# Reading the interface between a minibinder and a bacterial esterase

The starting design was a 92-residue minibinder, modelled with a strand and a helix lying against a *Corynebacterium* esterase of the alpha/beta hydrolase family, whose sequence here may represent a single domain.

Target: MHVHRRTADVDGRTRRFLIITPDNPGPHPDLLLFFHGSLQSGNVMRRFTNGTFDELADATNTILVYPDGVDRHFNDCRSILPVTARTENVDDIAFATYLVEAMQREFGTARTFACGYSNGDQMVLRLLFDAPFT

Starting design: GINVNLAFVPLKSKTDDERSRLAIKKILAAILKMLLDRFADELGISKKKRKEIVKEFEDSDEDDPDKQAELVKKLLRSVGINVSNLKLVKKN

In silico complex, binder last:
Amino acid sequence: MHVHRRTADVDGRTRRFLIITPDNPGPHPDLLLFFHGSLQSGNVMRRFTNGTFDELADATNTILVYPDGVDRHFNDCRSILPVTARTENVDDIAFATYLVEAMQREFGTARTFACGYSNGDQMVLRLLFDAPFT
Amino acid sequence: GINVNLAFVPLKSKTDDERSRLAIKKILAAILKMLLDRFADELGISKKKRKEIVKEFEDSDEDDPDKQAELVKKLLRSVGINVSNLKLVKKN
């Protein structure tokens, strides 16, 4: 597997994310978005998996993406949190949409899965109900 | 025991075909292994026991993704890991 550290400008913000790719990607890999919990990052989430999901990339022809939340949070619609993602109304739906489309363009991904650990589970549920690509 | 919130959802897939079901099972096995390994020291779960649990899931002939997710939760619960929100919500 290979690790790529990327940025993209989305909704007026520079966003960071990790991409884990198979050594030899086949046609039409799966896409797995993995959302971190509160006060974490994509890099922290990847370390939490202890290589288990890195191995998944090669074993199942899967592109893994670990996005970073703004100031270590995603805007998952929990309205009582005093975090930057919520108070500045960060558009994490646009970010996830960008990621799905970018990976499709670069790697030919077709199926998209999401995993969310701890409070990252709320971002996954928001995507299920609100994202245009579902 | 340990309480964990974790969601896993197919956002854009046909969950009723064999390739999608295989992908889901592989991801569920990775989730199972990840959580066993993460909490092994706290719960006293030996490497041998973790391998046995993962093998039990992988060797299962259950092909329904919802029932596979329930099996993952049952196996994790057997060693003191309680997972909330691990369910496969219907695709779009």

The binder's first strand paired with the target through backbone hydrogen bonds, from Asn5 opposite target Ser118 to Lys12 opposite target Thr112. Its first helix covered a largely hydrophobic surface that included target Phe48, Phe53 and Phe113. All structures and changes in binding described here were computed, not measured. Each variant was built from and compared with the reference, the best design up to that point.

## Around target Cys115

Leu6Phe was predicted to be neutral. Binder Leu6 had touched only target Cys115, whereas the larger ring also reached target Phe34, Gly116 and Tyr117. Binder Phe8 gained contact with Cys115, but binder Ile31 lost it and Ser13 left target Arg111. The gains and losses may have cancelled, and the starting design remained the reference.

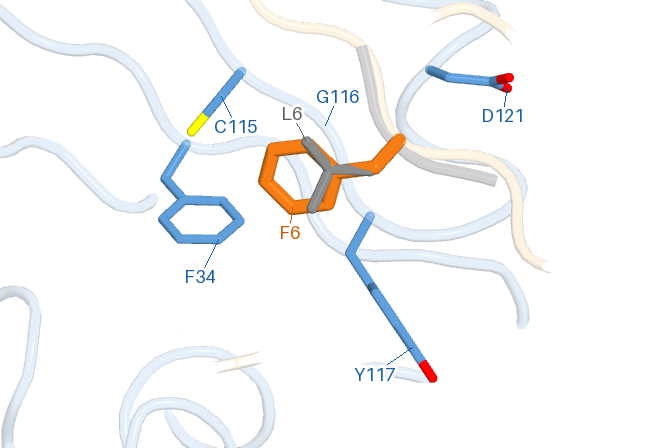
Leu6Phe beside target Phe34, Cys115 and Tyr117, with the old side chain in gray, the new one in orange and target residues in blue. These views use one predicted model apiece and draw its polar contacts as dashes; the description keeps to bonds found in a majority of the models.

Leu6Tyr together with Ile31Val ranked far worse and was discarded. The tyrosine kept target Cys115 and added Tyr117, while the shorter valine traded Cys115 for target Phe53. A hydroxyl in hydrophobic surroundings or a gap beside the helix could each be costly, but the pair did not separate these possibilities.

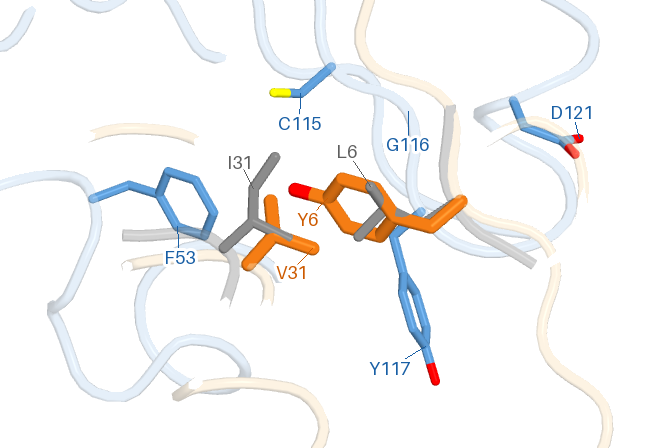
Leu6Tyr and Ile31Val near target Phe53, Cys115 and Tyr117.

With Ile31Thr alone, computed binding fell sharply. The threonine gave up target Cys115 and only grazed Phe53, and binder Met34 lost target Phe48. Leu6Phe had broken the same Cys115 contact harmlessly, so isoleucine's hydrophobic bulk and shape probably mattered more, perhaps by seating the helix. Ile31 stayed.

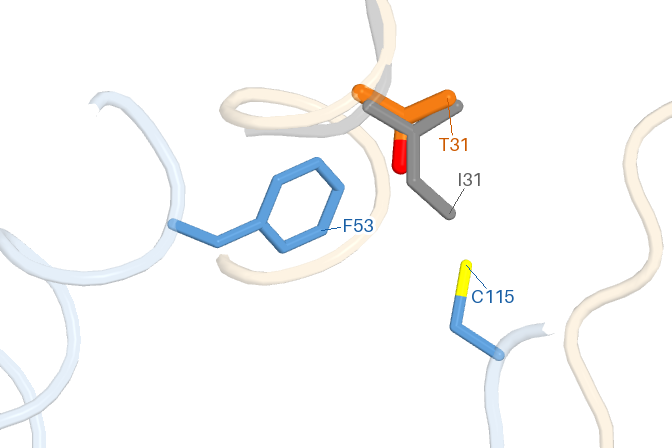
Ile31Thr with target Phe53 and Cys115.

## The margins of the interface

Lys12Tyr left predicted binding essentially unchanged and was not kept. The lysine's contact and backbone hydrogen bond with target Thr112 gave way to tyrosine contacts with target Arg111 and Phe113, while binder Ser13 lost Arg111. This end of the strand seemed to accept either arrangement.

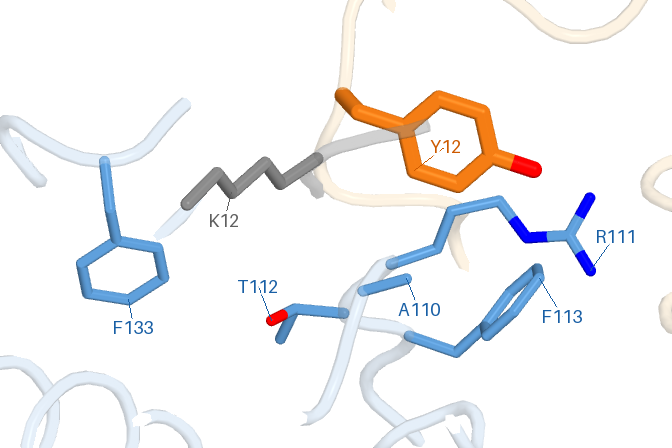
Lys12Tyr among target Arg111, Thr112 and Phe113.

Lys26Leu ranked level with the reference, so it too was set aside. Both side chains rested against target Thr60. Lysine has a long hydrocarbon stem, which presumably served this contact as well as leucine did.

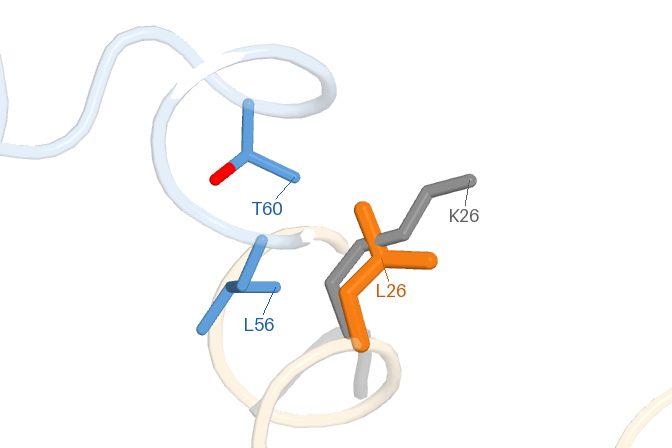
Lys26Leu beside target Leu56 and Thr60.

## The strand and its neighboring helix

A variant combining Ala7Lys and Ile31Phe was predicted to bind much more weakly and was dropped. The lysine preserved alanine's backbone bond to target Gly116 and its contacts with Asp121 and Val124, adding Leu125. The phenylalanine kept target Cys115 and added Phe53. Nearby, binder Leu6 lost Cys115, and Asn5 exchanged packing against target Ser118 for a hydrogen bond to Asp121. Crowding by the larger side chains was plausible, though neither could be blamed individually.

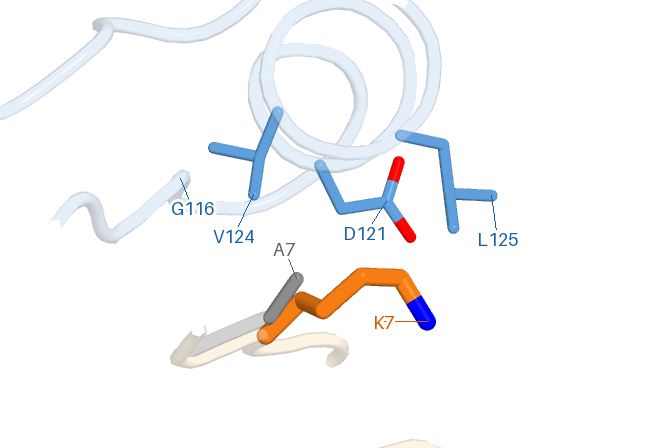
Ala7Lys with target Gly116, Asp121, Val124 and Leu125.

Ile27Val with Met34Gln also underperformed badly in silico and went no further. Binder position 27 shifted from target Phe113 to Leu32. The glutamine retained target Thr49 and Phe53, gained Thr52 and hydrogen-bonded to Tyr117, but lost methionine's contacts with target Phe34 and Phe48. Binder Ile31 and Ser13 lost their contacts too. An amide may have suited this aromatic patch poorly, although the valine could have contributed.

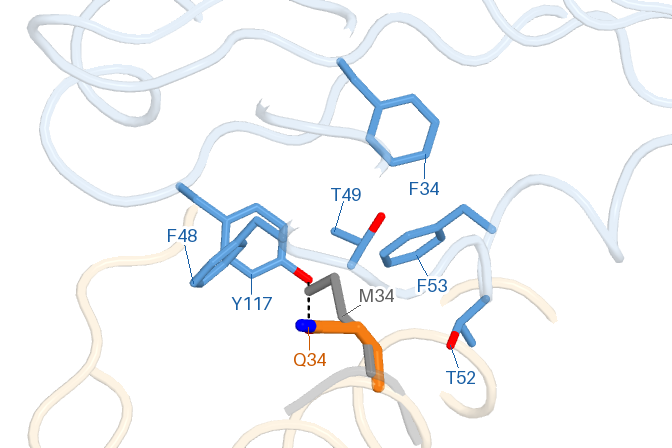
Met34Gln among target Phe34, Phe48, Phe53 and Tyr117.

Leu6Phe paired with Lys26Met ranked better and became the new reference. As before, the ring extended beyond target Cys115 to target Phe34, Gly116 and Tyr117, and binder Phe8 took over from Ile31 against Cys115. Methionine simply inherited lysine's contact with target Thr60. Leu6Phe alone had been neutral and Lys26Met was not tested separately, so the gain could be assigned only to the pair.

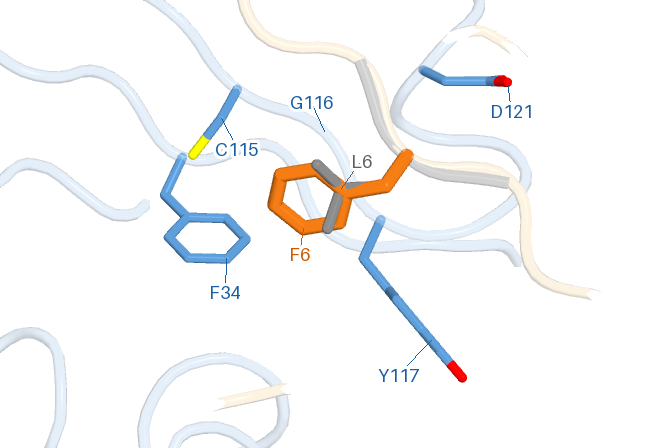
Leu6Phe next to target Phe34, Cys115, Gly116 and Tyr117.

Met26Tyr made no appreciable difference to computed binding. The tyrosine still lay against target Thr60, while binder Arg19 lost a backbone hydrogen bond to target Arg111. Position 26 appeared to accommodate quite different shapes, and the methionine was retained.

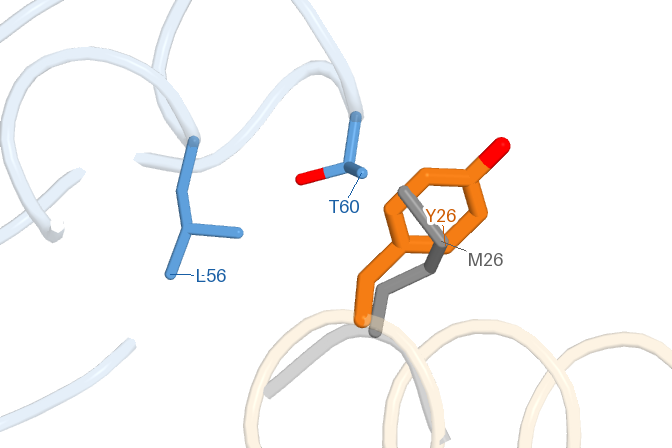
Met26Tyr near target Leu56 and Thr60.

Asn5Phe with Phe6Ser was predicted to be strongly deleterious and was rejected. In the reference, binder Asn5 had paired with target Ser118 and Phe6 had filled the space between target Phe34, Cys115 and Tyr117. The variant could not be placed reliably on the target, so its contacts could not be interpreted. Losing the ring at position 6 was one possible cause, and adding one at position 5 was another.

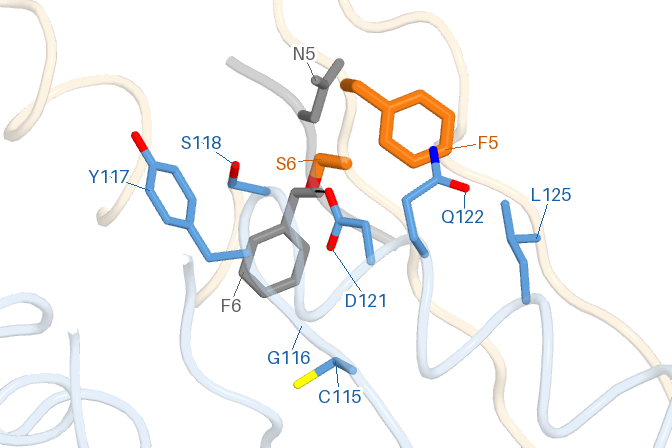
Asn5Phe and Phe6Ser with target Cys115, Tyr117, Ser118 and Asp121.

## Along the strand from target Cys115 to Thr112

Computed binding went up with Val9Asn, and this variant became the reference. The asparagine maintained the backbone hydrogen bond to target Ala114 but gave up valine's contacts with target Val124 and Leu128. Losing hydrophobic packing usually costs binding, so the contacts did not explain this result.

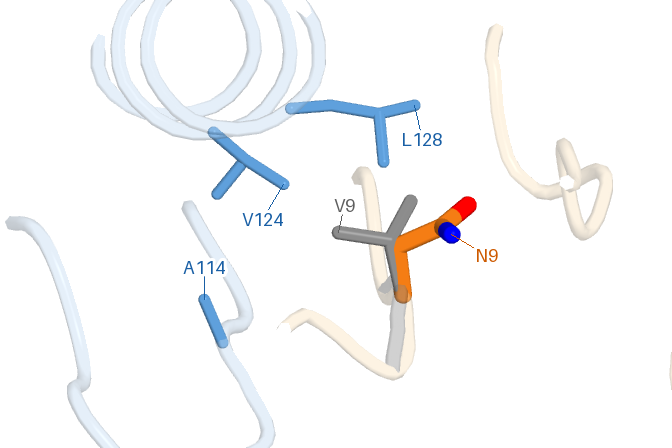
Val9Asn with target Ala114, Val124 and Leu128.

Phe8Leu performed on a par with the reference and was not adopted. Leucine held on to target Cys115 but no longer reached Phe113. Elsewhere, binder Ala30 gained target Leu56 and Val89 gained target Leu125, while binder Met34 lost target Phe34. An aromatic ring therefore seemed optional at position 8.

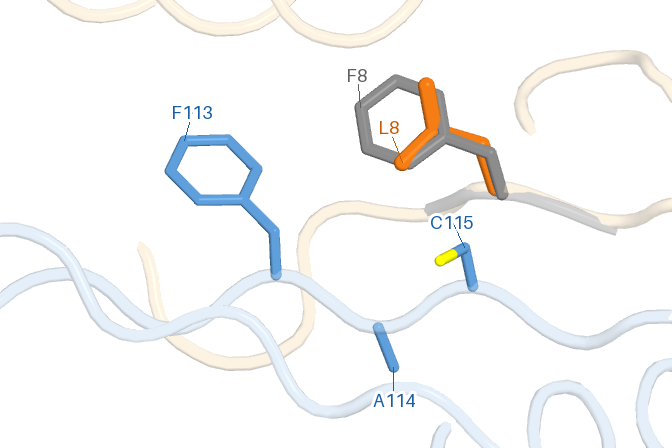
Phe8Leu beside target Phe113, Ala114 and Cys115.

The variant carrying Leu11Glu and Lys91Arg ranked much worse and was discarded. Binder Leu11 had nestled among target Thr112, Ala114, Leu127, Leu128, Phe133 and Thr134. Glutamate left that pocket, touching target Phe113 and forming a salt bridge with Arg111, and the backbone bonds from binder positions 11 and 12 to Thr112 disappeared. The arginine exchanged lysine's hydrogen bond to target Thr134 for one to the backbone of Leu128, against which it also rested. Emptying the pocket and loosening the strand seemed the likelier cause, though neither substitution was isolated.

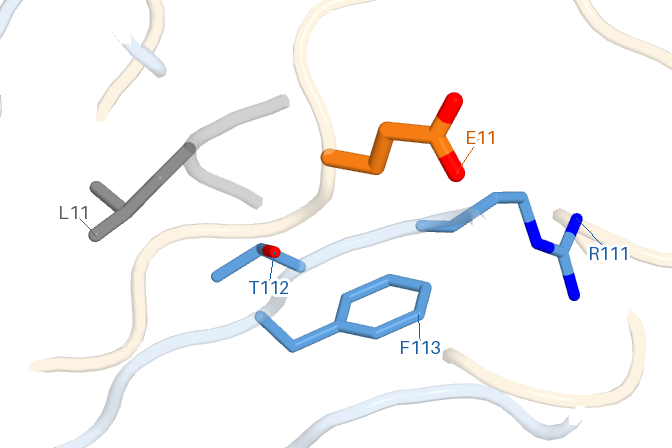
Leu11Glu near target Arg111, Thr112 and Phe113, with the old binder laid onto the new pose.

Phe8Val lowered predicted binding steeply, so Phe8 stayed. Where phenylalanine had lain against target Phe113 and Cys115, valine merely brushed Ala114 and Cys115. Binder Met34 again lost target Phe34, and new helix contacts with target Thr52, Leu56 and Arg111 apparently did not compensate. Leucine had also lost Phe113 without penalty, suggesting that position 8 needed enough length to sit firmly on Cys115.

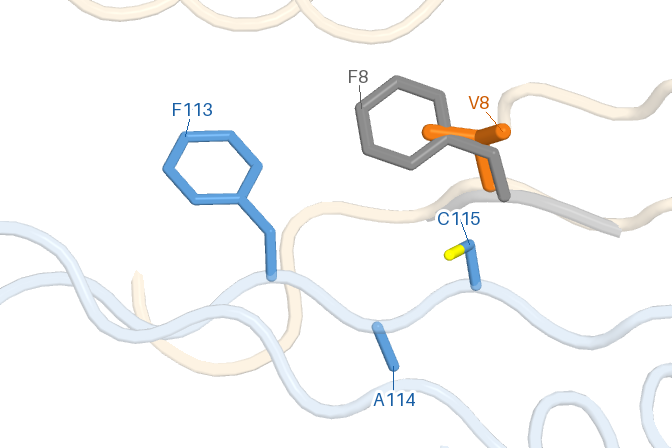
Phe8Val with target Phe113, Ala114 and Cys115.

## Outlying positions and the area around target Tyr117

Leu88Ile was neutral in silico and was not carried forward. Neither side chain made lasting contact with the target from this binder loop, so exchanging one isomer for the other had little to act on.

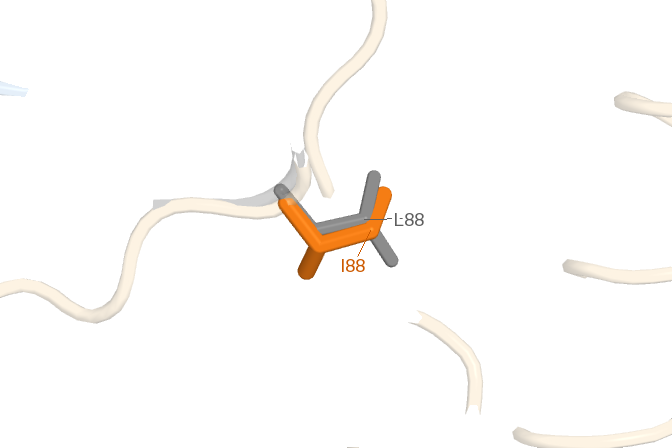
Leu88Ile, with no target residue close enough to be drawn.

Asn5Glu combined with Met34Phe was predicted to bind about as tightly as the reference, which stayed in place. Glutamate preserved the backbone bond and contact with target Ser118 but brought a negative charge near target Asp121, which asparagine had touched. The new binder phenylalanine kept target Phe48, Thr49 and Phe53 and swapped target Phe34 for Tyr117. Binder Phe6 and Ile31 both gained Phe53. The ring appeared compatible with this hydrophobic patch, although opposing effects within the pair could not be excluded.

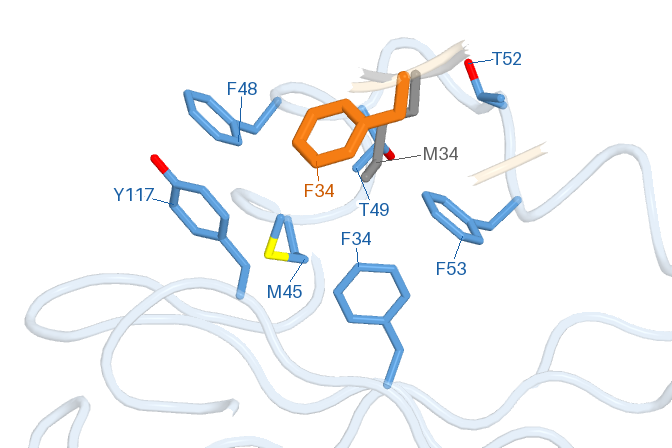
Met34Phe among target Phe34, Phe48, Phe53 and Tyr117.

Arg21Gln had no evident effect on computed binding and was left out. This binder helix position did not consistently meet the target with either residue, which probably explained why removing its charge mattered so little.

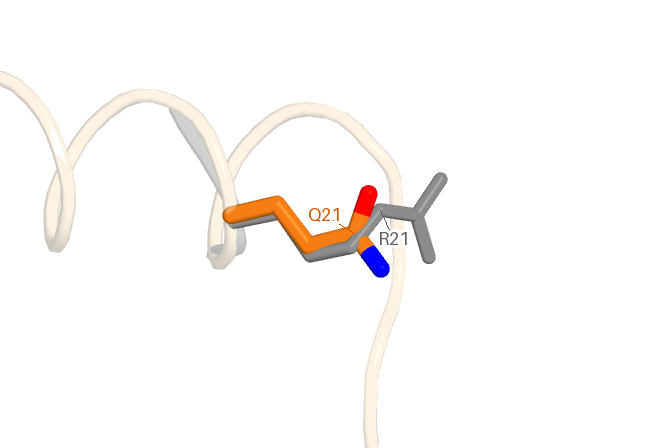
Arg21Gln, with no target residue within drawing range.

Asn5Asp ranked alongside the reference and did not replace it. Like glutamate, aspartate retained the backbone bond and contact with target Ser118 while placing a like charge near Asp121. Any repulsion seemed small, perhaps because water could screen the charges at this end of the strand.

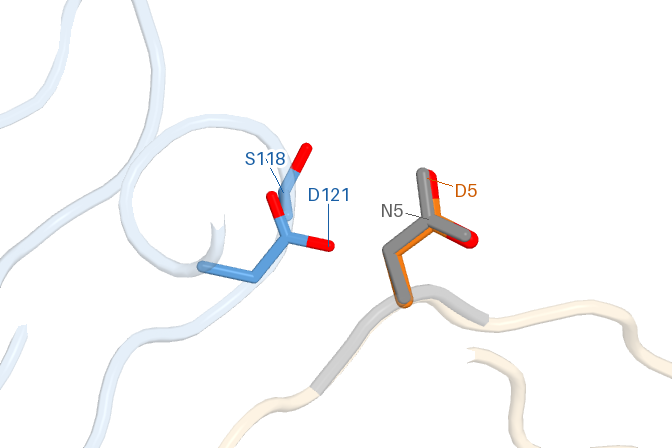
Asn5Asp beside target Ser118 and Asp121.

## What this target wants from a binder

The best design overall carried Leu6Phe, Val9Asn and Lys26Met. It ranked better than the starting design, and its interface was predicted with confidence.

Final design: GINVNFAFNPLKSKTDDERSRLAIKMILAAILKMLLDRFADELGISKKKRKEIVKEFEDSDEDDPDKQAELVKKLLRSVGINVSNLKLVKKN

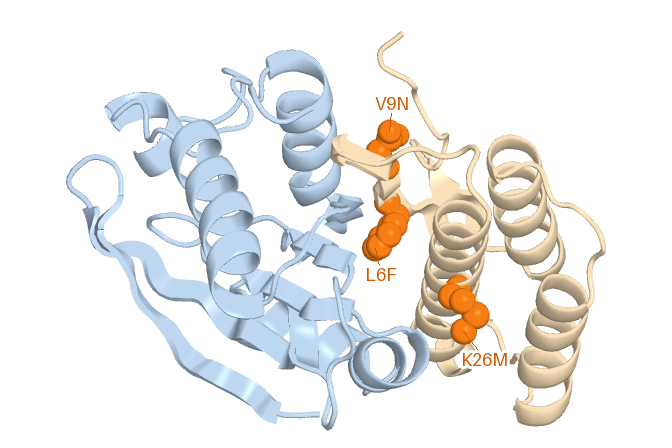
The final complex, with the target in pale blue, the binder in pale orange and side chains that differ from the start as orange spheres.

The predictions favored a binder strand paired with the target from Thr112 to Ser118, with hydrophobic side chains at binder positions 6, 8 and 11. Phenylalanine suited position 6, though it helped only alongside Met26. Position 8 accepted phenylalanine or leucine, but not the shorter valine. Leucine at position 11 filled the pocket by target Leu127, Leu128 and Phe133. Position 9 did better with asparagine than valine, for reasons the contacts did not reveal.

On the binder helix, the predictions favored keeping Ile31, since every variant that replaced it ranked far worse, and a large hydrophobic residue such as methionine or phenylalanine at position 34. Binder positions 12, 21, 26 and 88 tolerated the single substitutions tried, and position 5 accepted an acidic residue.

The clearest things to avoid were valine at position 8 and threonine at position 31, each strongly deleterious on its own in the models. Paired substitutions also cautioned against polar or charged residues at binder positions 6, 7, 11 and 34. Where hydrophobic packing was given up at positions 11 and 34, a new salt bridge or hydrogen bond did not rescue predicted binding.